The target was an HU family DNA-binding protein from Campylobacterota, possibly a single domain of it. The site ran across its N-terminal helices and the loop between them, a neighbouring stretch of strand and loop, and part of the C-terminal helix.

Target sequence: MKKSMLINEIADKTGLPKSEVEVIVNSMLDSITDALKAREAVSFIGFGSFVPVKKNAREIYIPGTTKKVQVEEKYGIRFKPSKKLKSVIEES

Starting design, a 93-residue minibinder: SKEITFAEAKTPEEYKAVVNRIIKLLEKKVEKAVKKVSPEEAKKIKKQFKKAKDEAKKMVKNGEKDKKAIASLLFELIFLILIASASSSSSSS

Predicted starting complex, target first:
Amino acid sequence: MKKSMLINEIADKTGLPKSEVEVIVNSMLDSITDALKAREAVSFIGFGSFVPVKKNAREIYIPGTTKKVQVEEKYGIRFKPSKKLKSVIEES
Amino acid sequence: SKEITFAEAKTPEEYKAVVNRIIKLLEKKVEKAVKKVSPEEAKKIKKQFKKAKDEAKKMVKNGEKDKKAIASLLFELIFLILIASASSSSSSS
């Protein structure tokens, strides 16, 4: 499903003009992006959460040796579906 | 009439007017959508909708002009309508 089709569906279901829906959707996506950059989670009740994931920089031993390597700090994103969303998908 | 869109709003009074208009419309839609879901689900959606509505109204009453912050709350209201629509069972009607 393309973004434009999603905007059309939202406009139909809400009665809002497509242009207004588009601005709201784009602003919300920008807000989610900004929050994740700041390492803050974003939760949508009944749907799920976008959660920043960080692995700290550290030194680890190469298995079976006394040698160490530097593992750099990593940032990622995880989506945690709500119980409700999981239930809806399993019933389909 | 002098209705402005969310895209056009710039001042706190403009955001207040736009948000109140959008909420009024979304309230009608969410009430219609929850009639097709279980009473337990309808109660959860209405509670969450009221919470987000109250937050959005408080935000613009306090003079908020952050379009992204306001849009996030408006989207939450929209999202609850989408969840109610996705949860409805047409086979029971």
């Amino acid at each position: 499903m393309k973004k434009s089709m999603l905007i059309n569906e939202i406009a139909d279901k809400t009665g809002l003009p497509k242009s207004e829906v588009e601005v709201i959707v784009n602003s919300m996506l920008d807000s989610i992006t900004d929050a994740l950059k700041a390492r803050e989670a974003v939760s949508f009740i009944g749907f799920g959460s976008f959660v920043p994931v960080k692995k700290n920089a550290r030194e680890i031993y190469i298995p079976g040796t006394t040698k160490k390597v530097q593992v750099e700090e990593k940032y990622g994103i995880r989506f945690k579906p709500s119980k409700k969303l999981k239930s809806v998908i399993e019933e389909s | 009439s002098k209705e402005i869109t969310f895209a056009e709003a710039k001042t706190p009074e403009e955001y207040k007017a736009v948000v109140n208009r959008i909420i009024k419309l979304l309230e009608k839609k969410v009430e219609k959508a929850v009639k097709k879901v279980s009473p337990e689900e309808a109660k959860k959606i209405k509670k969450q909708f009221k919470k987000a509505k109250d937050e959005a109204k408080k935000m613009v009453k306090n003079g908020e002009k952050d379009k992204k912050a306001i849009a996030s709350l408006l989207f939450e209201l929209i999202f609850l309508i989408l969840i109610a629509s996705a949860s409805s069972s047409s086979s029971s009607s």

All structures and binding outcomes here were computed predictions, and none was measured experimentally.

At the start, the binder's third helix lay along the site, with K68 paired with target D34, F75 against target I24, V25, M28 and F44, and F79 against target F44 and F47. Its first helix covered target T14 to L16, and its N-terminal loop reached target E20 and V23. Below, residues belong to the binder unless marked as the target's.

## Trial 1: positions 7, 21 and 75

A7→M + R21→Y + F75→L ranked lower than the starting design. Leucine still reached target I24 and M28 but lost target V25 and F44, and tyrosine gave up the salt bridge from R21 to target E20. M7 gained a backbone hydrogen bond to that glutamate, apparently too little compensation. The start remained the working design.

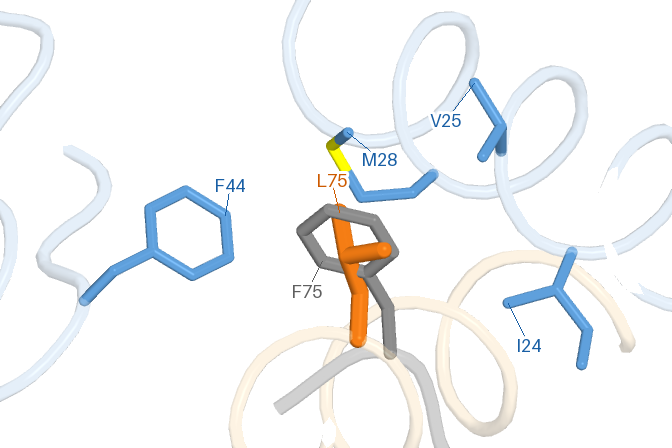
F75→L beside target I24, V25, M28 and F44, with the old side chain gray, the new one orange and target residues blue. Dashes in these pictures mark polar contacts in a single prediction; some don't hold up in repeat predictions, and the text doesn't count them.

## Trial 2: positions 25 and 75

L25→H + F75→Y was predicted to weaken binding. Histidine added a hydrogen bond to the backbone of target T14, while the ring at 75 lost target I24. Fitting a hydroxyl among nonpolar side chains may have been costly in this setting, though the histidine could also have been responsible.

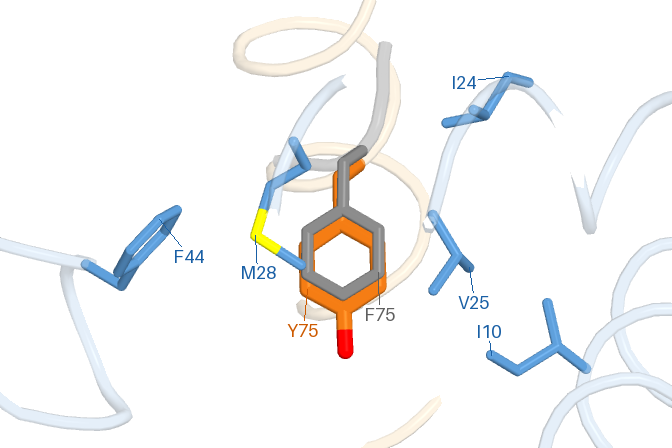
F75→Y with target I10, I24, V25, M28 and F44.

## Trial 3: positions 6, 41 and 69

F6→M + E41→S + A69→T left the ranking about unchanged and was not kept. M6 preserved the backbone hydrogen bond to target E20 and the contact with target V23, and position 69 stayed off the interface. Serine removed the salt bridge to target K84, which suggested that this pair contributed little.

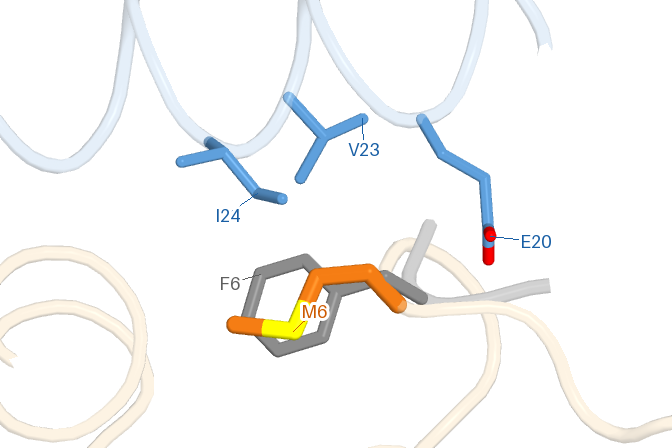
F6→M with target E20, V23 and I24.

## Trial 4: positions 26 and 29

L26→A + K29→L came out about level with the working design, which stayed in place. Alanine no longer reached target T14, but L29 touched it as lysine had, and L25 and I81 now met it too. These neighbours may have made up for the shorter side chain.

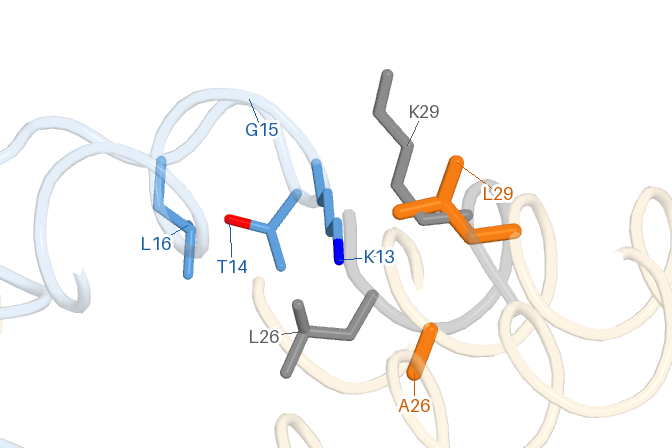
K29→L and L26→A beside target K13 to L16.

## Trial 5: positions 71 and 72

With A71→V + S72→N, predicted binding hardly moved, and neither edit was retained. Valine settled against target I24 and S27, which alanine had only grazed. Asparagine kept the hydrogen bond to target S31 and reached target M28. Packing lost elsewhere, on target E20, D30 and I45, may have offset these gains.

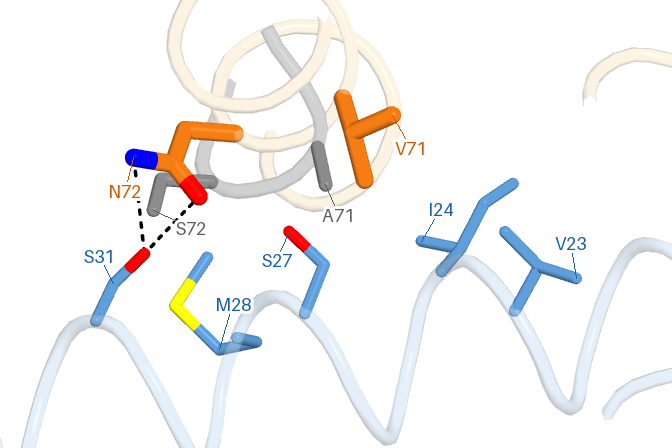
S72→N and A71→V with target I24, S27, M28 and S31.

## Trial 6: positions 25, 68 and 83

L25→K + K68→R + I83→T ranked about the same and was set aside. Arginine conserved the positive charge and the salt bridge to target D34, adding contact with target S27 and a backbone hydrogen bond to target S31. Position 25 shifted from target G15 to L16, and threonine lost isoleucine's contact with target G46.

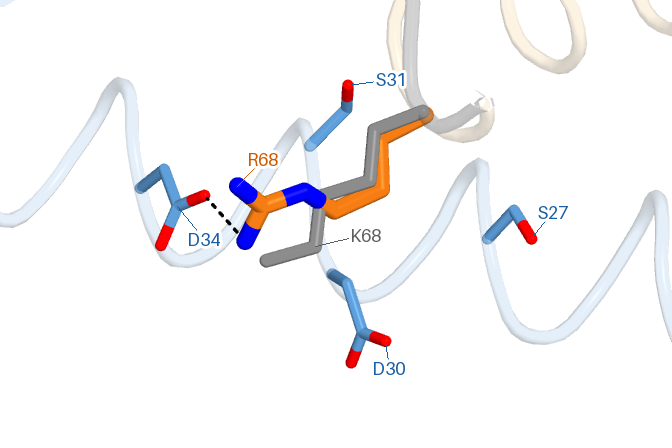
K68→R with target S27, D30, S31 and D34.

## Trial 7: positions 68 and 75

K68→P + F75→Y came out behind in the prediction. Proline met target S31 but gave up the salt bridge to target D34 and the contact with target D30, leaving that acidic patch without its lysine. Tyrosine again lost target I24, so either edit could have carried the cost.

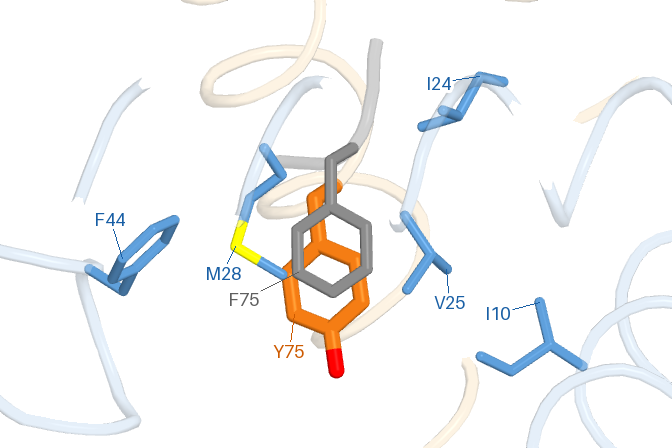
F75→Y among target I10, I24, V25, M28 and F44.

## Trial 8: positions 26, 68 and 87

L26→I + K68→T + S87→N ranked below the working design. Threonine, short and neutral, touched target S31 in place of target D30 and D34, another hint that a long, positive side chain suited position 68. The evidence was not clean, because I26 also lost target T14 and N87 lost serine's hydrogen bond to target K84.

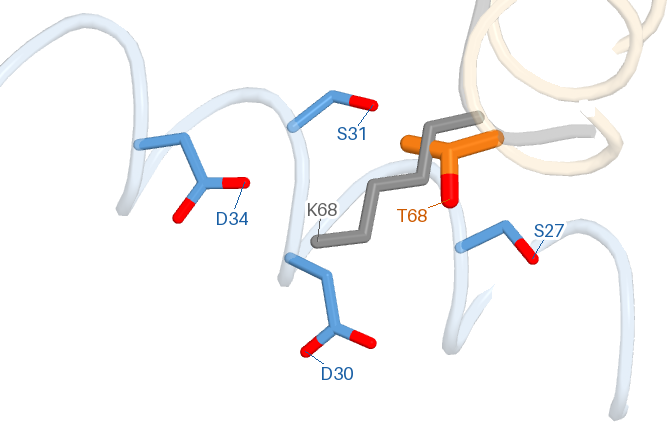
K68→T with target S27, D30, S31 and D34.

## Trial 9: positions 4, 6 and 41

I4→V + F6→W + E41→R was predicted to weaken binding. Tryptophan reproduced phenylalanine's contacts with target E20 and V23, and position 4 had been marginal anyway. Arginine replaced the salt bridge to target K84 with a like charge beside it. Since serine had been tolerated there, repulsion seemed a likelier cause than the missing bridge, although tryptophan's bulk could not be excluded.

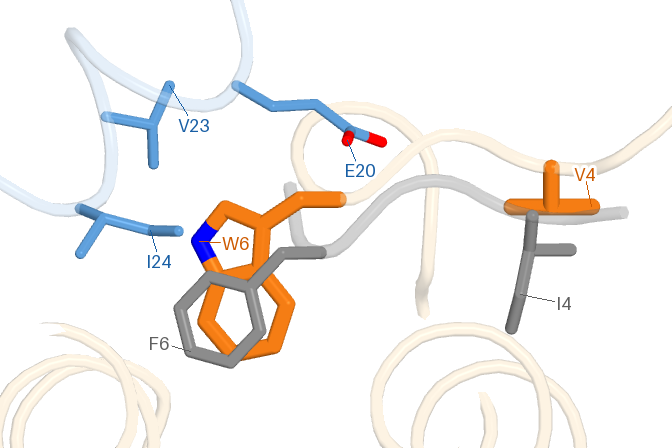
F6→W and I4→V with target E20, V23 and I24.

## Trial 10: positions 6, 25 and 83

F6→W + L25→F + I83→R fell behind in the prediction. W6 again preserved the old contacts, F25 moved from target G15 to L16, and R83 stayed on target G46 while adding a hydrogen bond to the backbone of target I45. These contacts did not explain the decline.

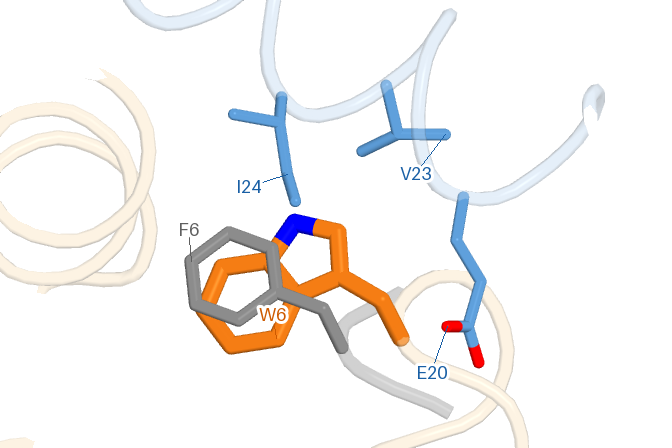
F6→W beside target E20, V23 and I24.

## Trial 11: positions 76 and 79

E76→Q + F79→M was predicted to strengthen binding and gave the new working design. Glutamate had made no lasting contact, whereas glutamine lay against target F44 and I45 and hydrogen-bonded to the latter's backbone. A neutral amide is easier to bury than a carboxylate and can donate a hydrogen bond, which plausibly suited this nonpolar edge. M79 kept phenylalanine's partners, target F44 and F47, and its share of the gain could not be separated.

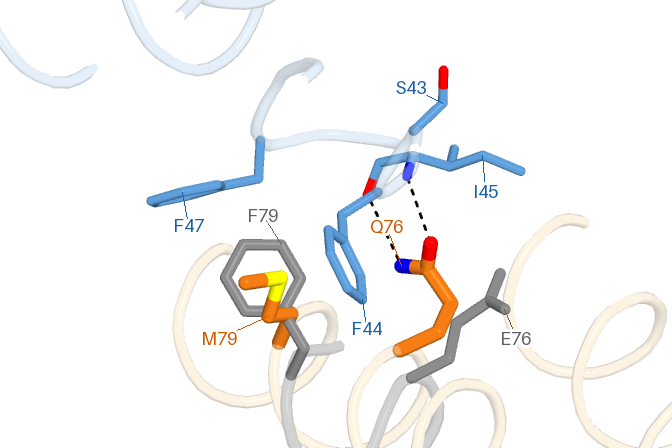
F79→M and E76→Q with target S43, F44, I45 and F47.

## Trial 12: positions 75 and 76

F75→K + Q76→F ranked far lower. The binder could no longer be placed reliably, so there were no new contacts to interpret. F75 had been nestled among target I10, I24, V25, M28 and F44, where a lysine charge would probably be expensive to bury. Phenylalanine at 76 also lacked the amide that had bonded to the backbone of target I45.

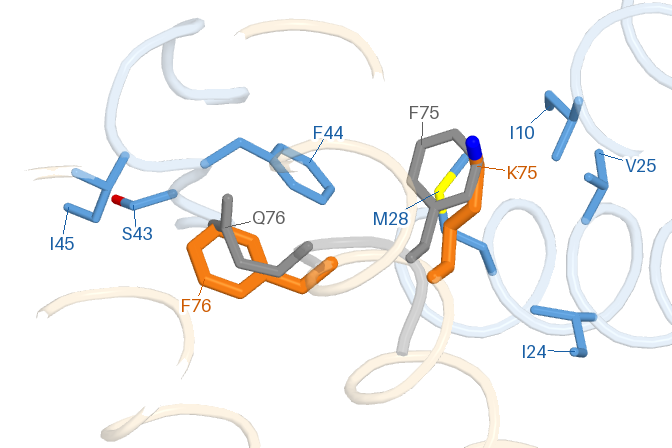
F75→K and Q76→F with target I24, V25, M28, F44 and I45.

## Trial 13: positions 29, 72 and 85

K29→R + S72→M + S85→Q came out ahead in the prediction, and all three edits were carried forward. Methionine traded serine's hydrogen bond to target S31 for packing across target M28, S31 and F44, extending the nonpolar surface beside F75. Where lysine had simply rested on target T14, arginine also hydrogen-bonded to the backbone of target D12 and K13. Q85 reached the backbone of target K13 too. Carbonyls near a helix end often lack partners, so both the long donors and the added burial could have helped.

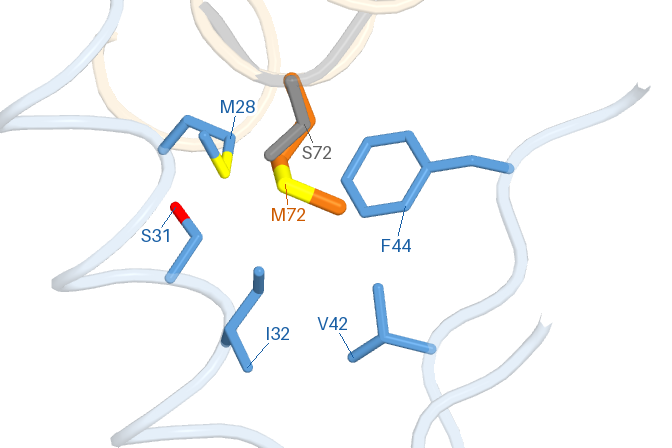
S72→M with target M28, S31, I32, V42 and F44.

## Trial 14: positions 29 and 76

R29→E + Q76→M ranked lower than the new working design. Glutamate touched only target T14, losing the backbone bonds to target D12 and K13. Methionine stayed on target F44 but lost target I45, hydrogen bond included. Neither side chain can donate to a carbonyl, which supported the idea that at least one of these backbone interactions mattered.

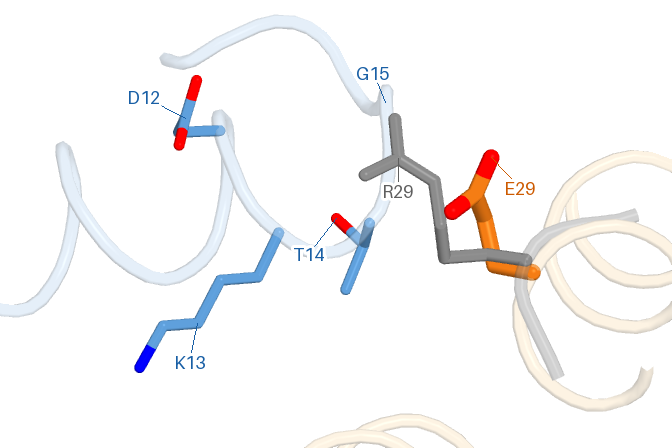
R29→E with target D12, K13, T14 and G15.

## Trial 15: positions 21 and 26

R21→E + L26→Y was predicted to weaken binding substantially. The charge reversal broke the salt bridge to target E20 and may have introduced repulsion. Tyrosine kept target L16 but lost target T14, and nearby R29 exchanged its bonds to target D12 and K13 for one to the backbone of target T14. The larger ring had perhaps displaced the arginine.

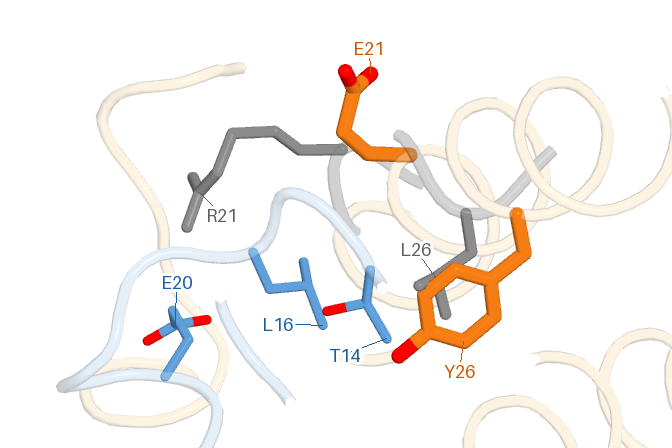
L26→Y and R21→E with target T14, L16 and E20.

## Trial 16: positions 25 and 75

L25→V + F75→Y made no appreciable difference to the ranking and was not adopted. Valine touched target G15 as well as L16. This time tyrosine kept all of phenylalanine's partners, including target I24, and added target I10. It thus seemed tolerable when the ring stayed fully seated, although the accompanying edits and the working design also differed from trials 2 and 7.

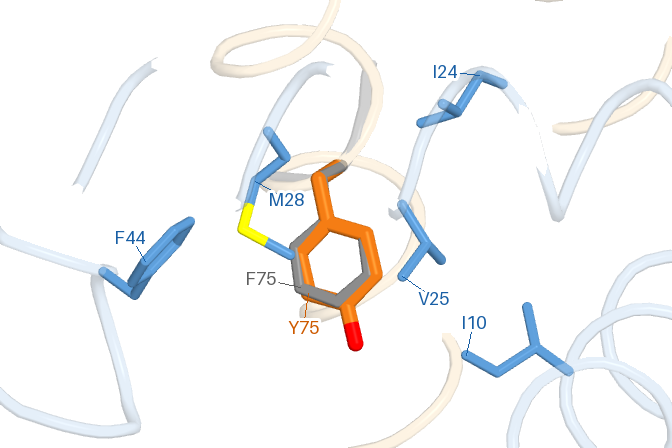
F75→Y beside target I10, I24, V25, M28 and F44.

## Trial 17: positions 81 and 82

I81→V + L82→I ranked roughly level, leaving the working design as it was. Position 81 remained at the fringe of the interface, and I82 leaned on target K13 as leucine had. Both swaps preserved aliphatic character, which was probably sufficient here.

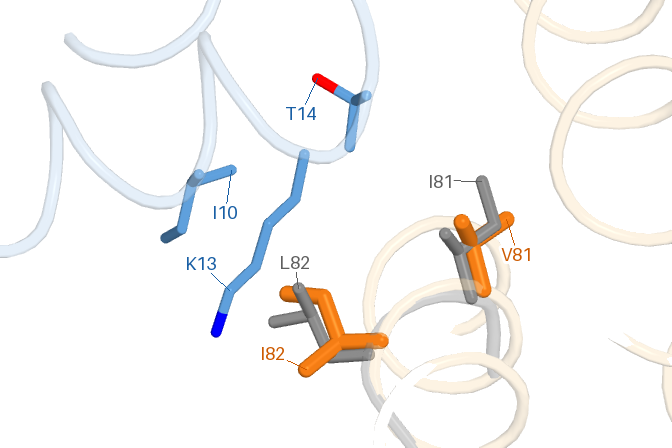
L82→I and I81→V with target I10, K13 and T14.

## Trial 18: positions 25 and 79

L25→T + M79→L ranked higher and entered the working design. Threonine touched target G15 in addition to L16, and leucine kept methionine's contacts with target F44 and F47. A small, partly polar residue may have suited the target loop, or leucine may have fitted the rings more snugly. The contacts left this unresolved, since valine at 25 had reached the same residues in trial 16 without a gain.

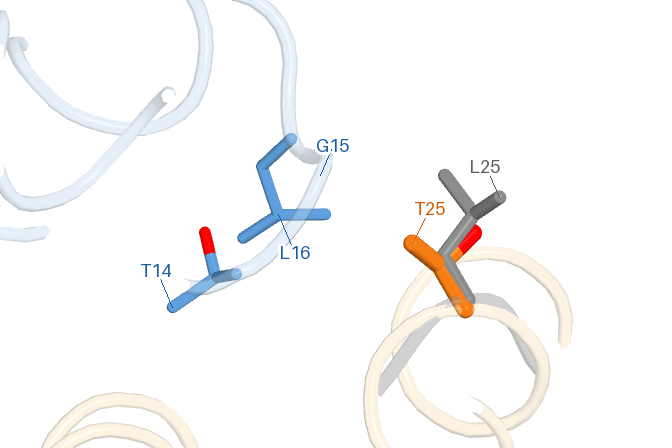
L25→T with target T14, G15 and L16.

## Trial 19: positions 71 and 76

A71→T + Q76→H came out behind in the prediction and was dropped. Threonine added contact with target I24 and a hydrogen bond to target S27, and histidine preserved glutamine's interactions. Elsewhere, however, A7 lost target V23, K68 lost target D30 and F75 lost target V25. The local contacts offered no explanation, but the extra bulk may have shifted the binder.

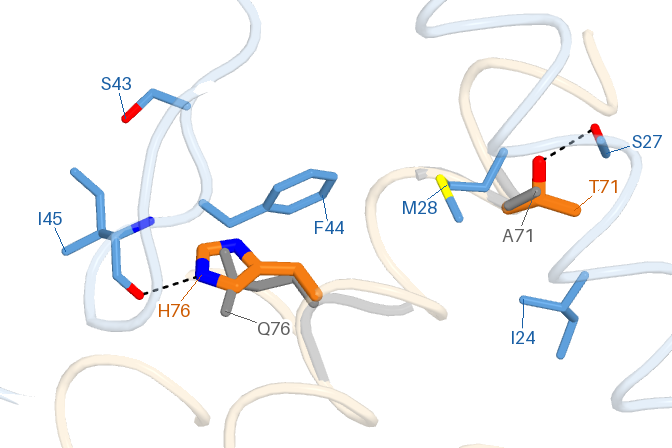
Q76→H and A71→T with target I24, S27, F44 and I45.

## The final design

The best design was that of trial 18, which ranked far higher than the start and had a confidently predicted interface. It carried L25→T + K29→R + S72→M + E76→Q + F79→L + S85→Q.

Final sequence: SKEITFAEAKTPEEYKAVVNRIIKTLEKRVEKAVKKVSPEEAKKIKKQFKKAKDEAKKMVKNGEKDKKAIAMLLFQLILLILIAQASSSSSSS

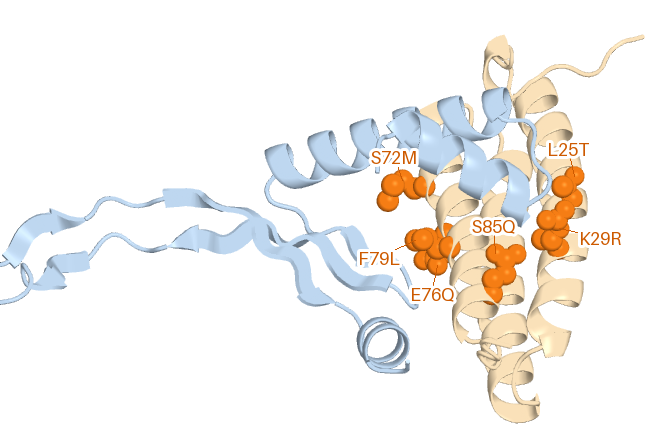
The final complex, with the target pale blue, the binder pale orange and side chains that differ from the start as orange spheres.

## What this target wants

The predictions favored a nonpolar face on the third helix, laid over target I24, V25, M28, F44 and F47. At its centre was an aromatic ring at 75, most dependably phenylalanine, flanked by methionine at 72 and leucine at 79.

Around that core, they favored hydrogen-bond donors able to reach the target's backbone: glutamine at 76 for target I45, arginine at 29 for target D12 and K13, and glutamine at 85 for target K13. Positive side chains at 21 and 68 complemented target E20 and D34, and a small threonine at 25 fitted beside target G15 and L16. Because edits always came in groups, each of these preferences was an inference.

The changes to avoid, judging by the lower-ranked designs, were a charge or a smaller side chain at 75, loss of the positive charge at 21, 29 or 68, and replacement of glutamine at 76. Bulky rings at 6 or 26 and an arginine facing target K84 were also suspect. An added hydrogen bond was no guarantee of a better prediction, particularly when packing was lost elsewhere.